# Designing a minibinder against a Penicillium RNase III domain-containing protein

The target is an RNase III domain-containing protein from Penicillium.

Target sequence: MSTYLSAESIRAIESILNYEFHDKSLLDKAFEAPGATEARGGHQRQALIGDAALKLVLTELGYEGNASTGEITISRDSRVSNENLKRLGESLGLNAYFRLNPSSQGVVPRSMMATTMEAIIGAVYLDSGKDMATTRALVNRLGI

Starting binder: QSRREEIFDEIKNQLRIAKKVGMSPKAVLNLLVRQVEEKGDEEAKEIVDEIKEFFKKNGNVTWEELEEYIKKLQ

Backbone model:
Amino acid sequence: MSTYLSAESIRAIESILNYEFHDKSLLDKAFEAPGATEARGGHQRQALIGDAALKLVLTELGYEGNASTGEITISRDSRVSNENLKRLGESLGLNAYFRLNPSSQGVVPRSMMATTMEAIIGAVYLDSGKDMATTRALVNRLGI
Amino acid sequence: QSRREEIFDEIKNQLRIAKKVGMSPKAVLNLLVRQVEEKGDEEAKEIVDEIKEFFKKNGNVTWEELEEYIKKLQ
């Protein structure tokens, strides 16, 4: 599987994230919509990991701050919402790097940005050796 | 209490909760921007825009700096 992202694009994204990937293919996959290549699912599996890691980071932060379970749940649900992740990802300019399914004729899926944001978090989590401190730093960097 | 005082009381409460749940100052700015856009409250938007400009001028804003600025802005 060849990478979609040029070396220049990879450097630009790594600067946005303040993270340098050991395995650049993880970053490339994060921007791949389902059906964009022959590979099944595109960014979806990384997004699933990223969703779990993001929720754990936010839960840990609330626990450390002695927040009630209600305070943690309400804030976490708002912060992980597709609307919030889309808004933040667009403000970072990440939509410039999407690889879309050719059959979609340029139409961006409704959940593309939110799933990409989760896939990026999953990619950093995996590439860092599942390091939660690094993952937490990324979550903070993204403004979540 | 005045409308302006009510807006600042709400902002301060949001900061208290956000700090408790581990939000960064940037994350709480994003939250405030979203809330004023959803409510359509023009007076609140003007205040949040001032806070937004503070972040633009100062870059990496700490919690202490944000809290001091909110106090000064009121």
């Amino acid at each position: 599987m060849s990478t979609y992202l040029s070396a220049e694009s990879i450097r630009a994204i790594e600067s946005i994230l303040n993270y340098e990937f050991h395995d650049k293919s993880l970053l490339d996959k994060a921007f791949e919509a389902p059906g964009a290549t022959e590979a099944r699912g595109g960014h979806q599996r990384q997004a699933l990991i990223g969703d779990a890691a993001l929720k754990l980071v936010l839960t840990e932060l609330g626990y450390e701050g002695n927040a009630s379970t209600g305070e943690i749940t309400i804030s976490r649900d708002s912060r992980v919402s597709n609307e919030n992740l889309k808004r933040l990802g667009e403000s970072l300019g990440l939509n410039a790097y999407f690889r879309l399914n050719p059959s979609s004729q340029g139409v961006v899926p409704r959940s593309m940005m939110a799933t990409t944001m989760e896939a990026i978090i999953g990619a950093v989590y995996l590439d860092s050796g599942k390091d939660m401190a690094t993952t937490r730093a990324l979550v903070n960097r993204l403004g979540i | 209490q005045s409308r302006r005082e009510e807006i600042f009381d709400e902002i301060k409460n949001q900061l208290r909760i956000a700090k408790k749940v581990g939000m960064s100052p940037k994350a709480v700015l994003n939250l405030l921007v979203r809330q004023v856009e959803e409510k359509g409250d023009e007076e609140a938007k003007e205040i949040v825009d001032e806070i937004k400009e503070f972040f633009k001028k100062n870059g990496n804003v700490t919690w202490e700096e944000l809290e001091e600025y909110i106090k000064k802005l009121q």

Every structure here is predicted, and every verdict on binding is computed from those structures rather than measured.

## The binder's first helix, loop and second helix

Problem, trial 1. Does the binder replacement S24→Q give tighter or looser predicted binding than the starting design?

Solution. Tighter. In the binder's loop, S24 only grazes the target's N140, whereas the longer glutamine rests against it. Elsewhere, binder R16 gains a salt bridge to target E71, and binder R34 a hydrogen bond to target N84, so the benefit may be partly indirect. This design becomes the running best.

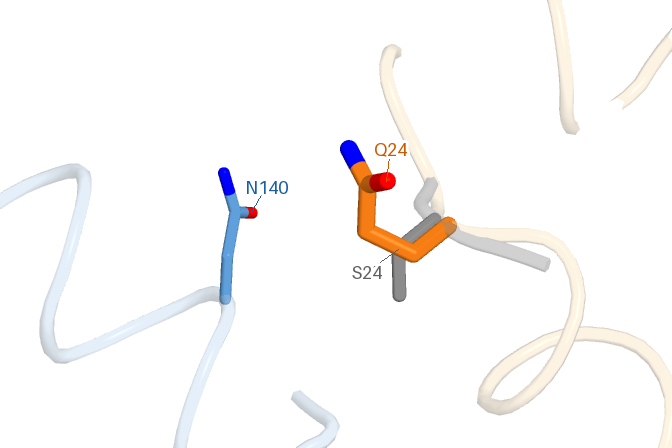
S24→Q beside target N140, with the old side chain gray, the new one orange and target residues blue. These views use one predicted model apiece and draw its polar contacts as dashes; the text goes by what most predictions agree on, which may be fewer bonds.

Problem, trial 2. Good or bad for predicted binding: I17→K?

Solution. Bad. I17, in the first helix, lies against target E71. Lysine might seem a natural partner for that glutamate, but it finds no lasting contact, and binder R16 loses its salt bridge. New contacts from binder K20 to E71 and from binder N30 to the backbone of target G143 evidently do not compensate. I17 stays.

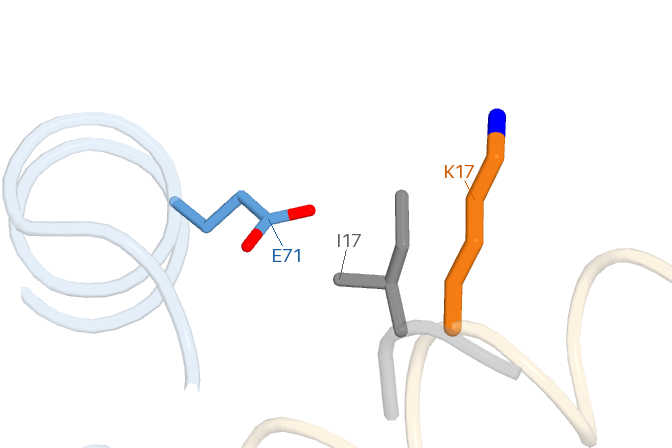
I17→K with target E71.

Problem, trial 3. True or false: relative to the running best, V33→E is predicted to favor binding.

Solution. False; predicted binding is about the same. Neither valine nor glutamate at this second-helix position holds a contact with the target in this design. The replacement is not kept.

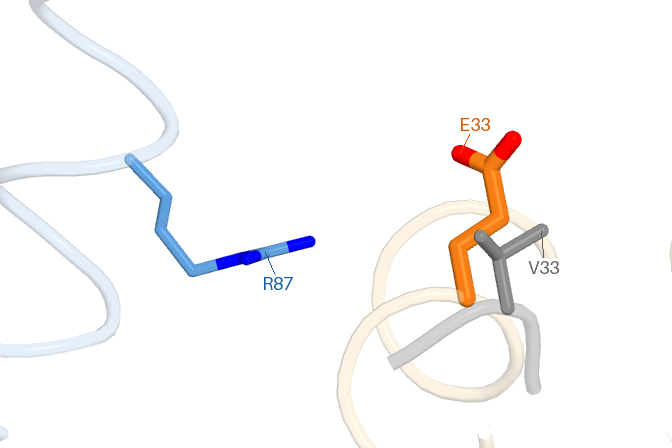
V33→E with target R87.

Problem, trial 4. Is the binder predicted to be worse after K20→M and V21→H together?

Solution. Yes, far worse, and the model cannot place it reliably. In the first helix, K20 touches target A67 and forms a salt bridge with E71, while V21 meets target S75 and hydrogen-bonds through its backbone to R79. Methionine removes the charge and histidine adds a larger, polar ring. Either could be responsible, and both are dropped.

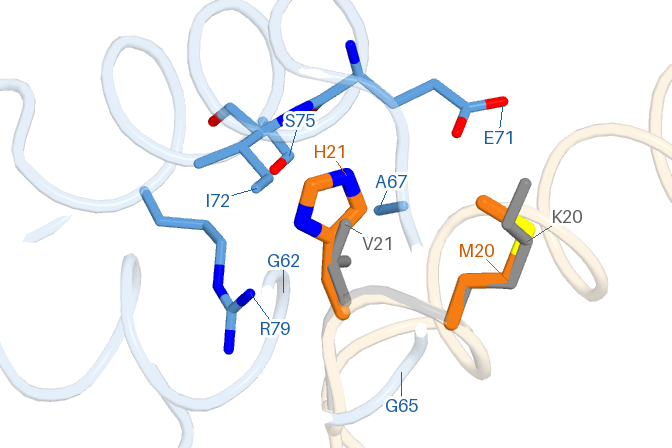
K20→M and V21→H overlaid on the earlier pose, near target A67, E71, S75 and R79.

Problem, trial 5. With L31→V and R34→A, is binding expected to be tighter or looser than for the running best?

Solution. Tighter, and both second-helix replacements carry forward. L31 has no stable target contact, but valine nestles against target S78 and R79. R34 hydrogen-bonds to target S78 and N84, whereas alanine sits against E83 and N84. Smaller side chains plausibly let the helix settle closer, though neither replacement can be credited alone.

Binder N30 and V33 now reach target L88 and R87, respectively, and binder K52 comes near the like-charged R87. The backbone bond of binder V21 and the contact of Q24 are lost.

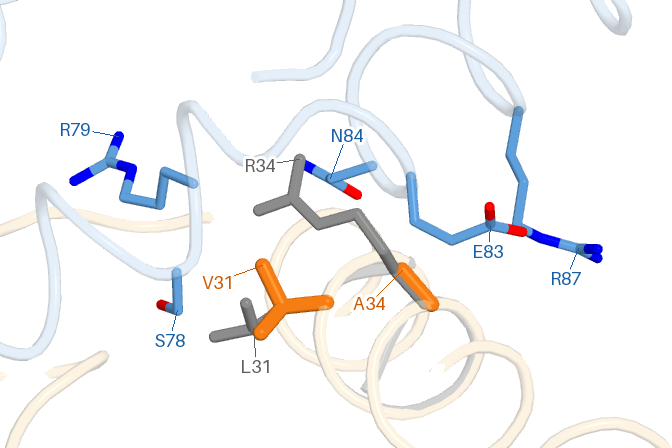
L31→V and R34→A near target S78, R79, E83 and N84, with the old binder overlaid on the new pose.

Problem, trial 6. Is A27→L good or bad for modelled binding?

Solution. Very bad, with no dependable bound arrangement. A27, in the second helix, just brushes target G143 and I144. A light contact need not mean spare room, and leucine is probably too large here. Alanine stays.

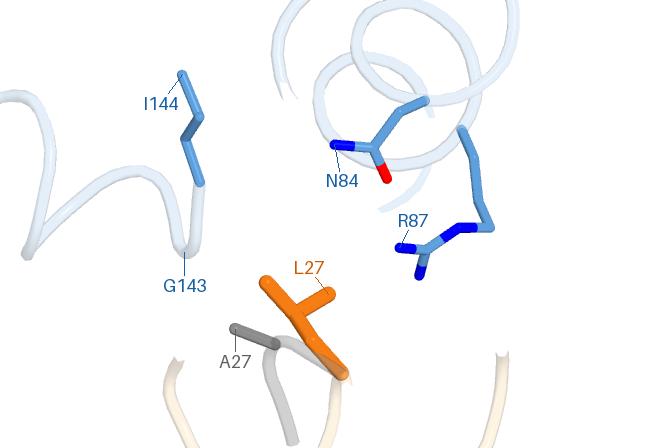
A27→L near target G143 and I144.

## Around target E71 and R87

Problem, trial 7. True or false: R16→E is expected to improve binding over the running best.

Solution. False; it is predicted to weaken binding. The first-helix arginine forms a salt bridge with target E71. Glutamate shares the charge of E71 and makes no lasting target contact, which likely explains the loss even though binder V21 regains its backbone bond to target R79. R16 is retained.

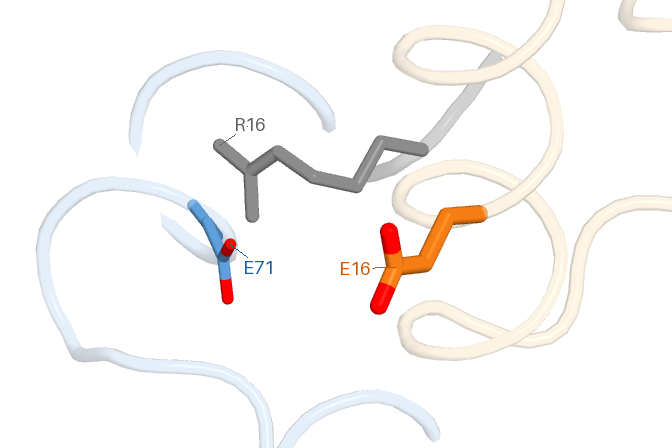
R16→E with target E71.

Problem, trial 8. Do I17→Y and V31→W together make a worse binder in the prediction?

Solution. Yes, much worse, and its position on the target is uncertain. I17 lies against target E71, and V31 against target S78 and R79. Aromatic rings could crowd either site, but the pair does not show which matters more. Neither is kept.

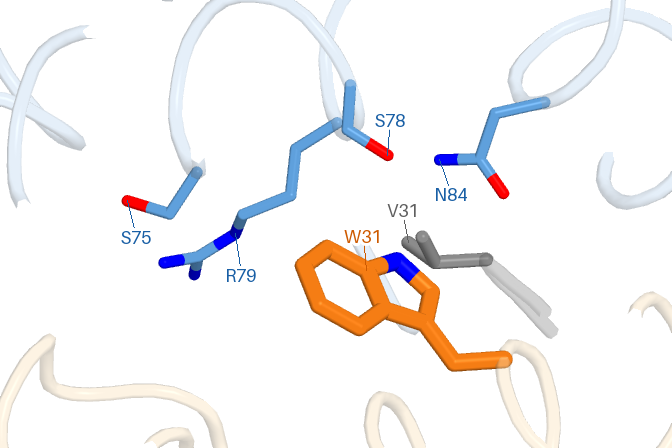
V31→W near target S75, S78, R79 and N84.

Problem, trial 9. Does N30→E tighten or loosen predicted binding relative to the running best?

Solution. It loosens it. N30, in the second helix, leans on target L88. Glutamate keeps that contact and adds a salt bridge to target R87, so the contacts do not explain the decline. An extra charge pair is no guarantee of improvement, and N30 stays.

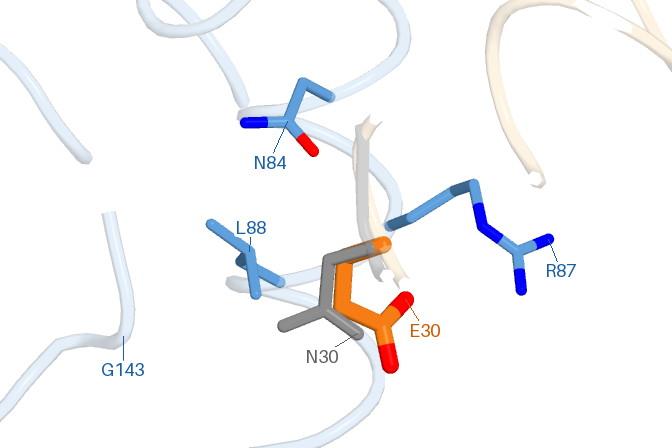
N30→E near target R87 and L88.

Problem, trial 10. Good or bad for computed binding: N30→L?

Solution. Bad. Leucine gives up asparagine's contact with target L88 for S78, R79 and N84, and the binder shifts. Binder V21 recovers its backbone bond to R79, but V31 loses S78 and R79, and V33 loses target R87. Together with the glutamate result, this suggests that a small, neutral, polar side chain suits the site. N30 remains.

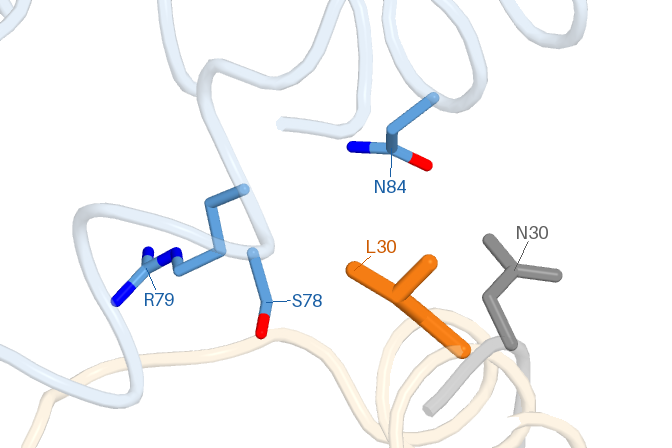
N30→L near target S78, R79 and N84, with the old binder overlaid on the new pose.

Problem, trial 11. True or false: on the present running best, V33→E is predicted to favor binding.

Solution. True. Since trial 5, V33 has touched target R87, and glutamate preserves that contact while adding a salt bridge. The replacement that made little difference in trial 3 probably helps because its partner is now within reach. Binder E37 comes near the like-charged target E83, yet the design becomes the running best.

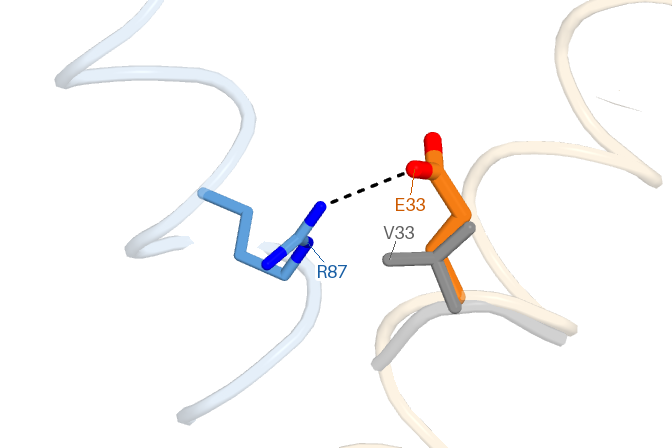
V33→E with target R87.

## Along the binder's helices and the loop between them

Problem, trial 12. Is the modelled binder worse than the running best after V21→F?

Solution. Yes, far worse. Valine fits against target G62 and S75, and phenylalanine touches these along with L61 and I72. The wider contact does not account for the drop, though the ring may be too bulky to sit comfortably. V21 stays.

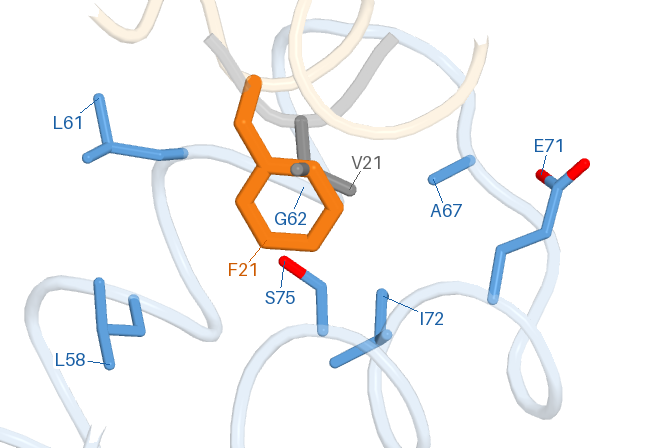
V21→F among target L61, G62, I72 and S75.

Problem, trial 13. Should I17→R be expected to give tighter or looser binding than the running best?

Solution. Much looser, by prediction. Arginine keeps isoleucine's contact with target E71 and reaches I74, but forms no salt bridge. As with lysine, a long, charged side chain seems a poor substitute for a compact hydrophobic one here. I17 is retained.

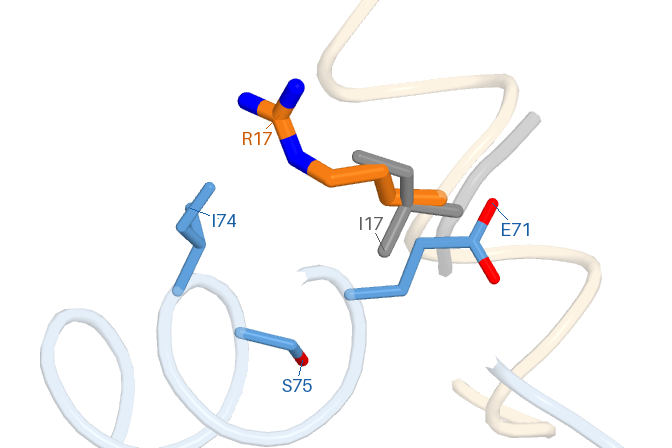
I17→R near target E71 and I74.

Problem, trial 14. Is V28→L good or bad for predicted binding?

Solution. Good, and it carries forward. Neither residue at this second-helix position holds a target contact, and binder E33 actually sits less closely against target R87, so the contacts offer no explanation. Leucine favors helices more than valine does and may steady the binder's own fold.

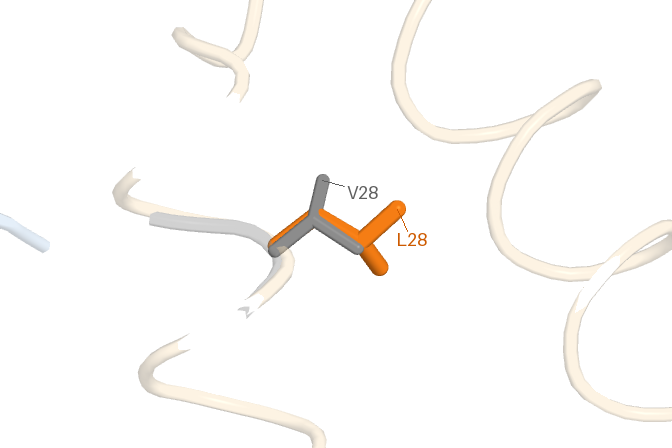
V28→L, with no target residue near enough to draw.

Problem, trial 15. True or false: compared with the running best, E38→R favors binding in the model.

Solution. False; predicted binding is far worse, and no reliable placement emerges. E38, in the second helix, rests against target E83. Reversing its charge looks attractive, so the reason is unclear; arginine may be too long or may disturb the binder's own charge pairs. E38 stays.

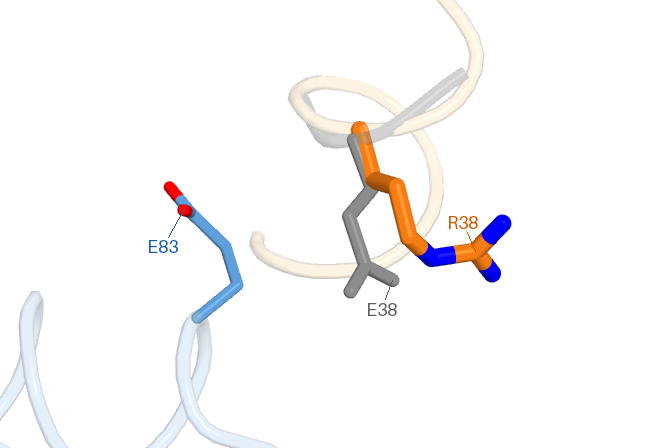
E38→R overlaid on the earlier pose, beside target E83.

Problem, trial 16. Is the binder predicted to be worse after N13→E?

Solution. No, it is about the same. This first-helix position has no lasting target contact with either side chain, so the added charge presumably matters little. The running best is unchanged.

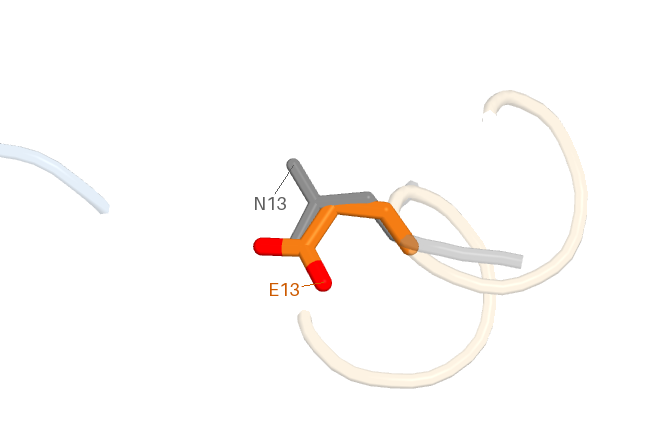
N13→E, with no target residue in drawing range.

Problem, trial 17. Does the variant with V21→A and Q35→Y bind more tightly or more loosely in the model than the running best?

Solution. Far more loosely, and where it sits is uncertain. Alanine shortens the side chain that meets target G62 and S75, while tyrosine adds bulk where second-helix Q35 only skims target S78. A gap at one site or crowding at the other could be the cause. Both are discarded.

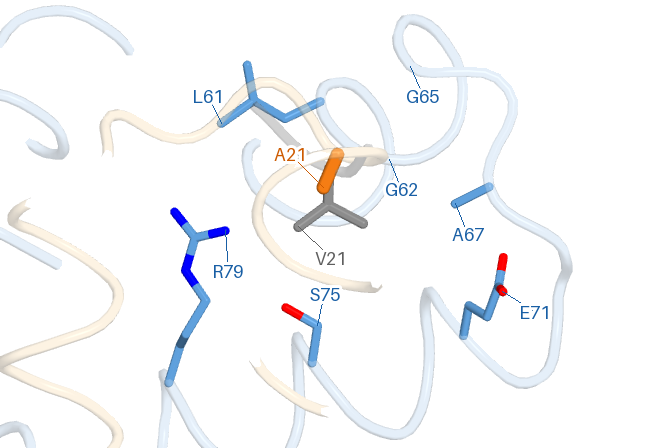
V21→A near target G62 and S75.

Problem, trial 18. Good or bad for expected binding: G22→L?

Solution. Good. The loop glycine has no side chain and no stable target contact. Leucine reaches target E64 and G65, and neighboring binder V21 gains contact with target I72. Covering this extra surface probably provides the benefit, and the design becomes the running best.

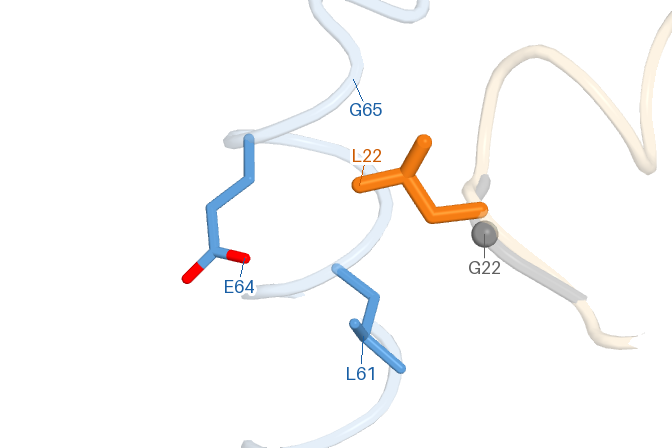
G22→L near target E64 and G65.

Problem, trial 19. True or false: E10→D is predicted to favor binding over the running best.

Solution. False; predicted binding is essentially unchanged. The replacement keeps the negative charge at a first-helix position where neither residue holds on to the target. It is not carried forward.

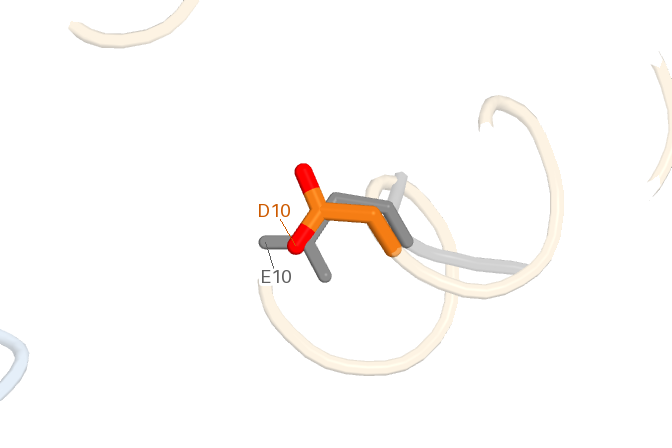
E10→D, with no target residue close enough to show.

## The whole interface

The best design overall comes from trial 18 and carries G22→L, S24→Q, V28→L, L31→V, V33→E and R34→A. It is predicted to bind far better than the starting design, with a confidently modelled interface.

Final binder: QSRREEIFDEIKNQLRIAKKVLMQPKALLNVLEAQVEEKGDEEAKEIVDEIKEFFKKNGNVTWEELEEYIKKLQ

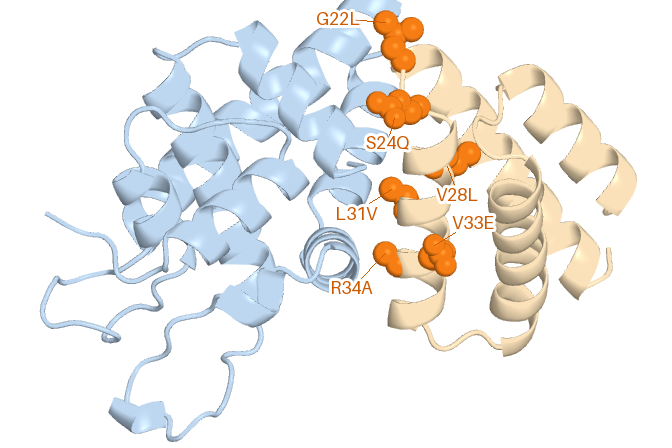
The final complex, with the target pale blue, the binder pale orange and side chains that differ from the start as orange spheres.

In the binder's first helix, the predictions favor positive charges at R16 and K20, paired with target E71, and compact hydrophobic residues at I17 and V21, the latter against target G62, I72 and S75. In the loop, they favor hydrophobic L22 over target E64 and G65, and the longer polar Q24 against N140. Binder M23 touches target R79 but is untested.

In the second helix, they favor small side chains at A27 and, tested as a pair, V31 and A34, which face target S78, R79, E83 and N84. Neutral N30 rests on target L88 and, in the final model, hydrogen-bonds to the G143 backbone. Acidic E33 pairs with target R87, while L28 seems to help indirectly.

The predictions argue against extra bulk at binder positions 21 and 27, positive charge at 17, glutamate or leucine at 30, and charge reversal at 16 or 38. They favor a close fit, with opposite charges paired only where the geometry suits them.